Target, a DUF3757 domain-containing protein from Paludibacterium sp.: MVKVKIAWLTASLLTVMTPAWAGSSAHCPAIRDIKVRGMLYSARVDGGGKWLGIADAGSRGRVKTFDRAIIYPTEQPTGKAGDTRRLEDMPARFGKCSYNLEHGSVDLRFKPATQPVVFVSPRATASWQKETGAFDFRYFQCRQADPTACLFVYTD

Starting design, a 92-residue minibinder: QRFRLLELLAEALDEADDDESVEEVVPPLSSMVREAYKEDRHAADYAIDELEDEFAELVEEIEDEETRDRKSEALSRIFKQIQRDFYETYRA

The site lies across several target strands and adjoining loops. It combines nonpolar side chains (M39, L40, L52, I54, F137) with basic ones (R37, K50, R93, R109, K111), and the binder meets it with helices 3 and 4. All structures and binding changes here are computational predictions, with no laboratory measurement behind them. Each candidate is built on, and compared with, the best design so far, called the incumbent.

## Candidate 1: D53->S

Binder D53, in helix 3, rests against target R109. The D53->S variant is predicted to perform better than the starting design and becomes the incumbent. Serine keeps that contact and adds a hydrogen bond to target K111, although binder V59 loses its packing on target I54. A small hydroxyl group may fit between these long basic side chains better than a carboxylate.

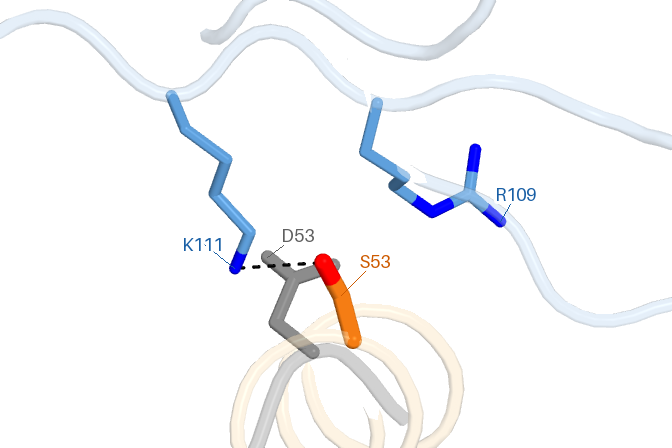
D53->S beside target R109 and K111, with the old side chain gray, the new one orange and target residues blue. The close-ups each come from a single predicted structure, whose polar contacts are dashed; only those that persist from model to model count as bonds in the text.

## Candidate 2: H42->Y

Binder H42, in helix 3, packs against target F137. With H42->Y, affinity will probably stay put, and the incumbent stands. The tyrosine reaches target Y72 as well as F137, but binder Y46 loses its own contact with Y72. One aromatic contact may simply replace another.

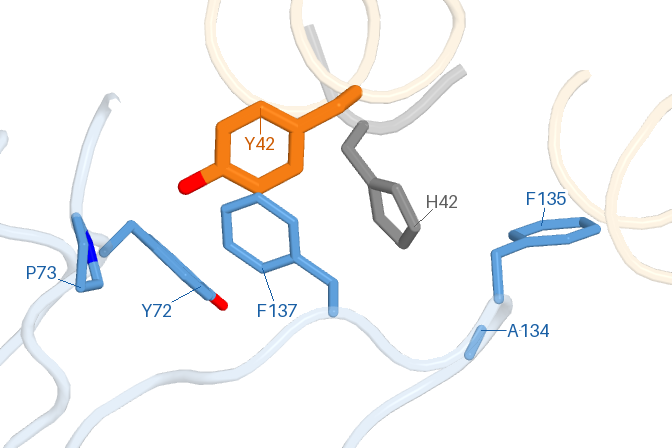
H42->Y with target Y72, P73, F135 and F137.

## Candidate 3: S53->E and E57->I

In helix 3, binder S53 touches target R109 and hydrogen-bonds to K111. Binder E57 lies against target K50, L52 and K111, forming a salt bridge with the last. In terms of predicted binding, the pair is a large step backward. E53 still touches R109, and I57 touches L52 and K111, but both the hydrogen bond and the salt bridge disappear. Losing these polar links to K111 is a plausible cause, though neither mutation is tested alone.

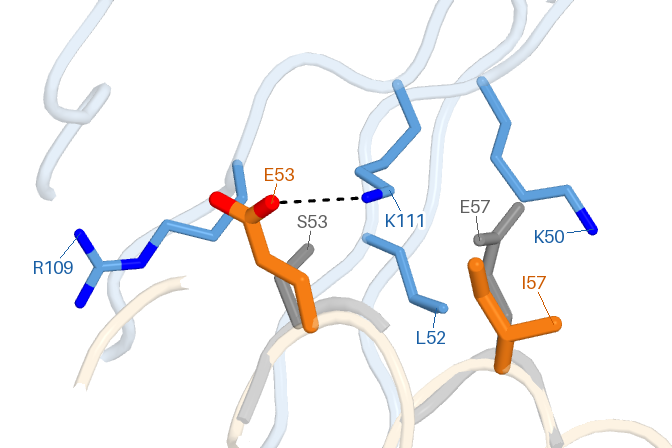
S53->E and E57->I with target K50, L52, R109 and K111.

## Candidate 4: R68->Y and E73->D

In helix 4, binder R68 packs on target L40, close to the like charge of R37, while binder E73 lies against target M39 and A57. The binder with both mutations is a weaker predicted hit and is set aside. Y68 packs on target R37 and hydrogen-bonds to its backbone, but the shorter D73 only grazes M39. Binder S72 and L75 also lose contact with target M39 and I54, respectively. Looser packing along helix 4 may outweigh the relief of charge repulsion and the contacts gained elsewhere.

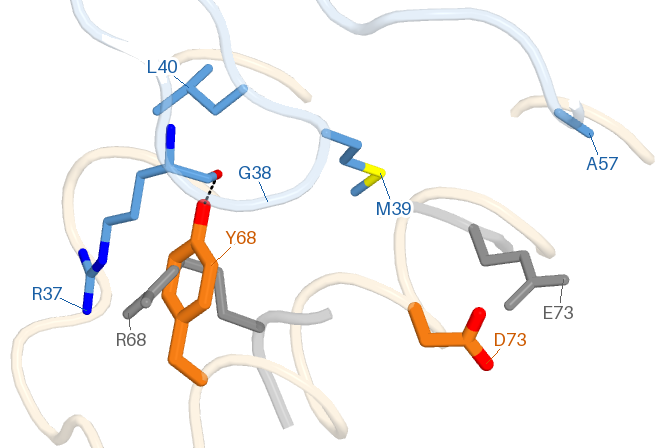
R68->Y and E73->D with target R37, M39, L40 and A57.

## Candidate 5: Y46->W and E52->V

In helix 3, binder Y46 packs on target Y72 and R93 and hydrogen-bonds to the backbone of P73. Binder E52 only brushes target I54. The double variant is predicted to perform worse than the incumbent and is dropped. Tryptophan preserves the packing but not the hydrogen bond, and valine makes no lasting contact. The missing tyrosine hydroxyl may matter, but its effect cannot be separated from that of E52->V.

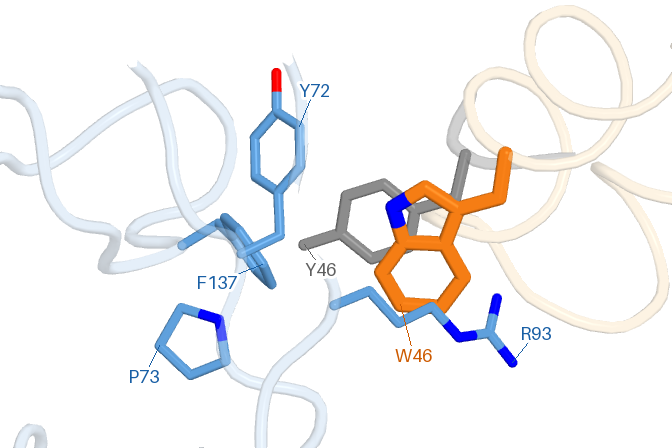
Y46->W with target Y72, P73, R93 and F137.

## Candidate 6: S72->D

Binder S72, in helix 4, sits against target M39. With S72->D, affinity will probably fall sharply, so serine stays. The variant has no reliably modelled binding mode from which to read contacts. A likely explanation is the cost of burying a charge against a nonpolar patch.

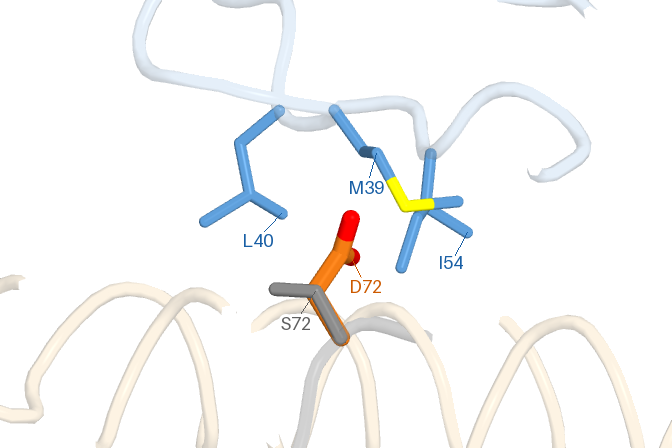
S72->D, overlaid on the earlier design's pose, with target M39, L40 and I54.

## Candidate 7: E54->W and E57->V

In helix 3, binder E54 grazes target K111, while binder E57 forms a salt bridge with that lysine and touches target K50 and L52. For predicted binding, the pair is a major setback and is not kept. W54 finds no stable partner, and V57 scarcely reaches L52. As in candidate 3, the salt bridge is lost, which suggests that E57 matters, although again a second mutation is present.

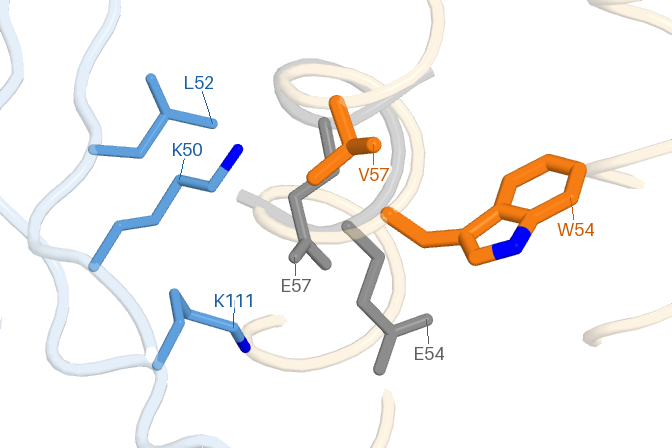
E54->W and E57->V with target K50, L52 and K111.

## Candidate 8: R41->V

Binder R41, in helix 3, leans on target F135. The binder with R41->V is a comparable predicted hit, leaving the incumbent in place. Valine also packs on F135, so this contact appears to need only some hydrocarbon surface, with no requirement for a charge.

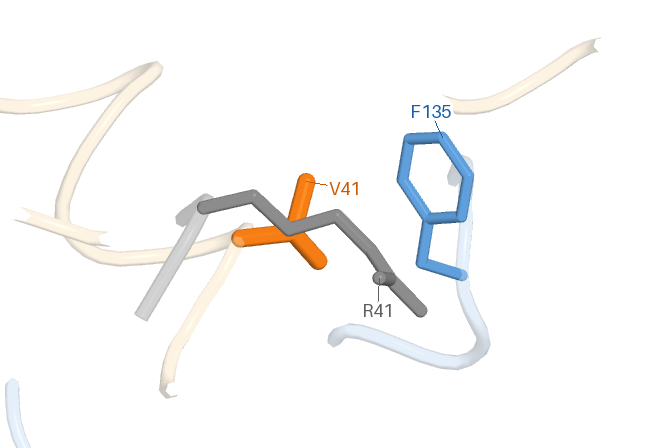
R41->V with target F135.

## Candidate 9: S72->A

Binder S72, which rests on target M39, is here replaced by alanine. The variant is predicted to perform on par with the incumbent and is not adopted. Alanine packs on target I54 instead, and binder E60 gains a salt bridge to target R37. Taken with S72->D, this suggests that the hydroxyl is dispensable provided the side chain stays small and uncharged.

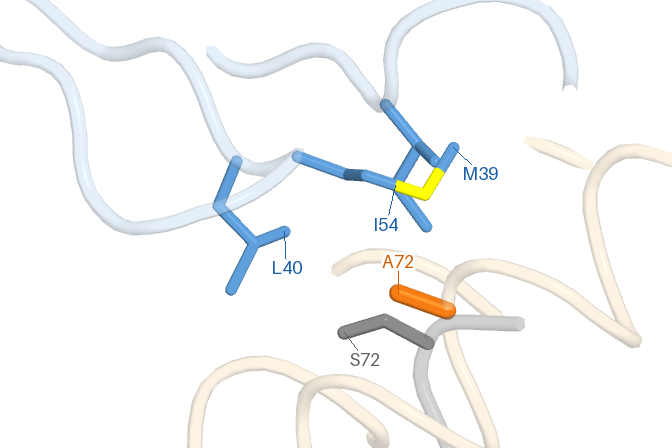
S72->A with target M39, L40 and I54.

## Candidate 10: E60->M

Binder E60, in helix 3, lies across target L40 and L52 and forms a salt bridge with K50. With E60->M, affinity is expected to decrease greatly, and the mutation is discarded. Methionine retains the L40 contact and its backbone hydrogen-bonds to target R37, but the links to L52 and K50 are gone. Binder E57 takes up a salt bridge with K50, apparently without making good the loss.

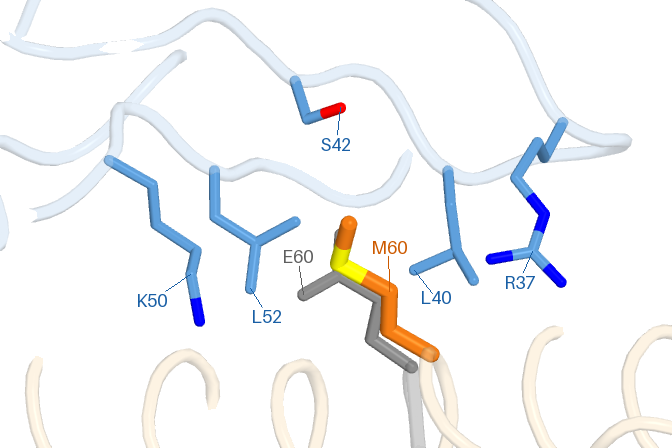
E60->M with target R37, L40, K50 and L52.

## Candidate 11: Y90->H

Binder Y90, near the end of helix 4, makes only glancing contact with target F135. In predicted binding, Y90->H is neither a gain nor a loss, and tyrosine remains. Histidine has no persistent target contact, consistent with a peripheral position that contributes little.

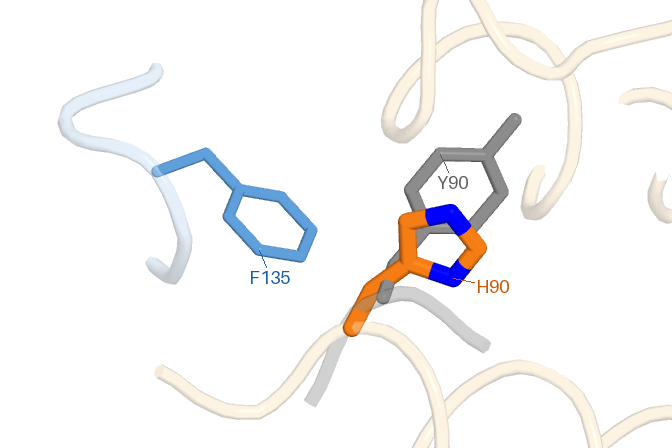
Y90->H with target F135.

## Candidate 12: E60->K

This mutation reverses the charge of binder E60, which pairs with target K50 and packs on L40 and L52. The resulting binder is a far weaker predicted hit and is rejected. It cannot be placed on the target with confidence. Lysine would probably be repelled by target K50 and R37, and the result with neutral methionine likewise points to a need for the acid.

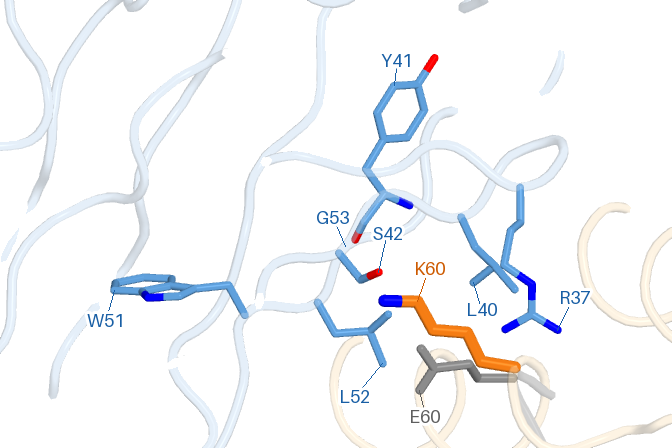
E60->K, overlaid on the earlier design's pose, with target R37, L40 and L52.

## Candidate 13: D45->F

Binder D45, in helix 3, has no consistent contact with the target. The D45->F variant is predicted to outperform the incumbent and replaces it. Phenylalanine packs against target Y72. The gain probably comes from turning an unused polar position into an aromatic contact that covers more of the target's surface.

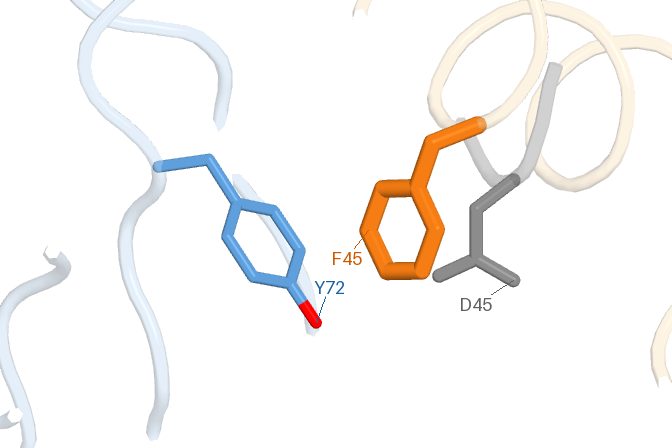
D45->F with target Y72.

## Candidate 14: E52->Q

In the incumbent, binder E52 of helix 3 only just reaches target R109. With E52->Q, affinity will probably be unchanged, so glutamate is retained. Glutamine makes no regular contact, and binder Y46 and E57 lose their packing on target T74 and K50, respectively. The charge at position 52 seems to add little.

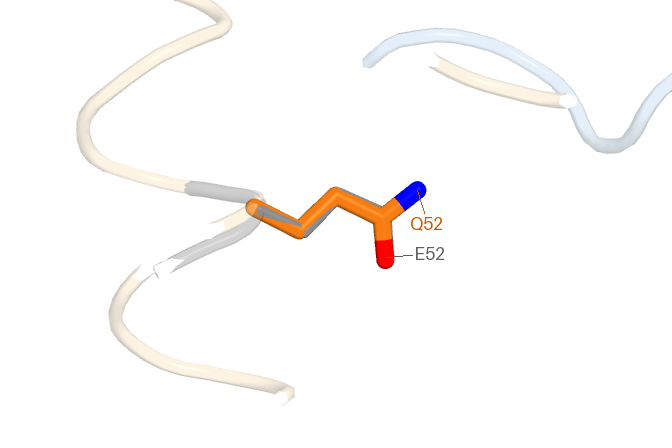
E52->Q, with the old binder overlaid on the new pose and no target residue near enough to draw.

## Candidate 15: H42->Y and F55->S

In helix 3, binder H42 packs on target F137, while binder F55 has no sustained target contact. In terms of predicted binding, the pair is an improvement and becomes the incumbent. Y42 keeps the F137 contact and hydrogen-bonds to the backbone of target P73, whereas S55 stays off the interface. Further along, hydrogen bonds involving backbone atoms now join binder E60, D69 and E73 to target R37, M39 and G58, respectively.

H42->Y alone was neutral before F45 was present. The gain could therefore reflect the new aromatic neighbor, a shift in helix packing caused by F55->S, or both.

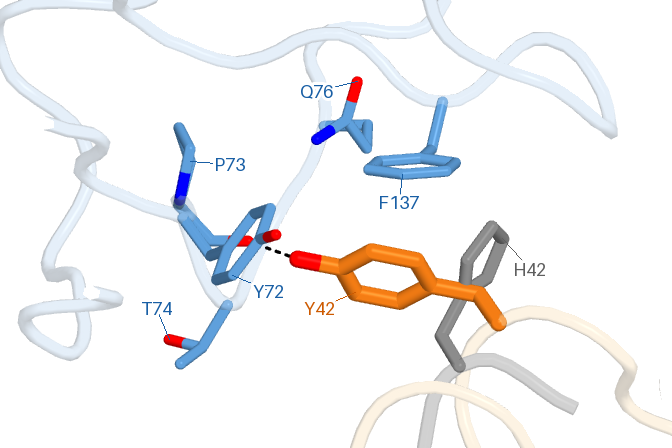
H42->Y with target Y72, P73, T74 and F137.

## Final design and target preferences

The best design overall carries H42->Y, D45->F, D53->S and F55->S. It is predicted to bind far better than the starting design, through a confidently modelled interface.

Final sequence: QRFRLLELLAEALDEADDDESVEEVVPPLSSMVREAYKEDRYAAFYAIDELESESAELVEEIEDEETRDRKSEALSRIFKQIQRDFYETYRA

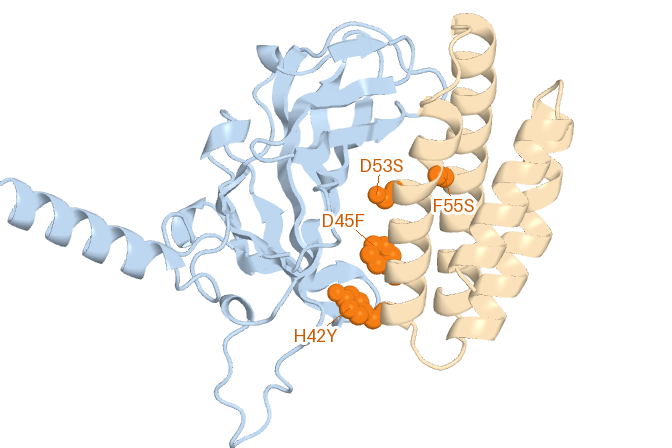
The final complex, with the target pale blue, the binder pale orange and side chains that differ from the start as orange spheres.

The predictions favor a binder whose helix 3 matches the changing chemistry along the site. At one end, aromatic residues at binder positions 42, 45 and 46 cover target Y72, F137 and their surroundings, with the clearest evidence for F45. In the middle, serine is preferred to aspartate at position 53, beside target R109 and K111. Glutamate is strongly favored at position 60, facing target K50, and probably at position 57, facing K111. Helix 4 lies against target M39 and I54, where position 72 suits a small neutral residue such as serine or alanine.

Binder positions 41, 52 and 90 tolerate the single mutations tried. The changes to avoid are an acid at position 72 and a neutral or basic replacement for E60. On the less direct evidence of paired mutations, the predictions also disfavor nonpolar residues at position 57 and changes that loosen the packing of helix 4.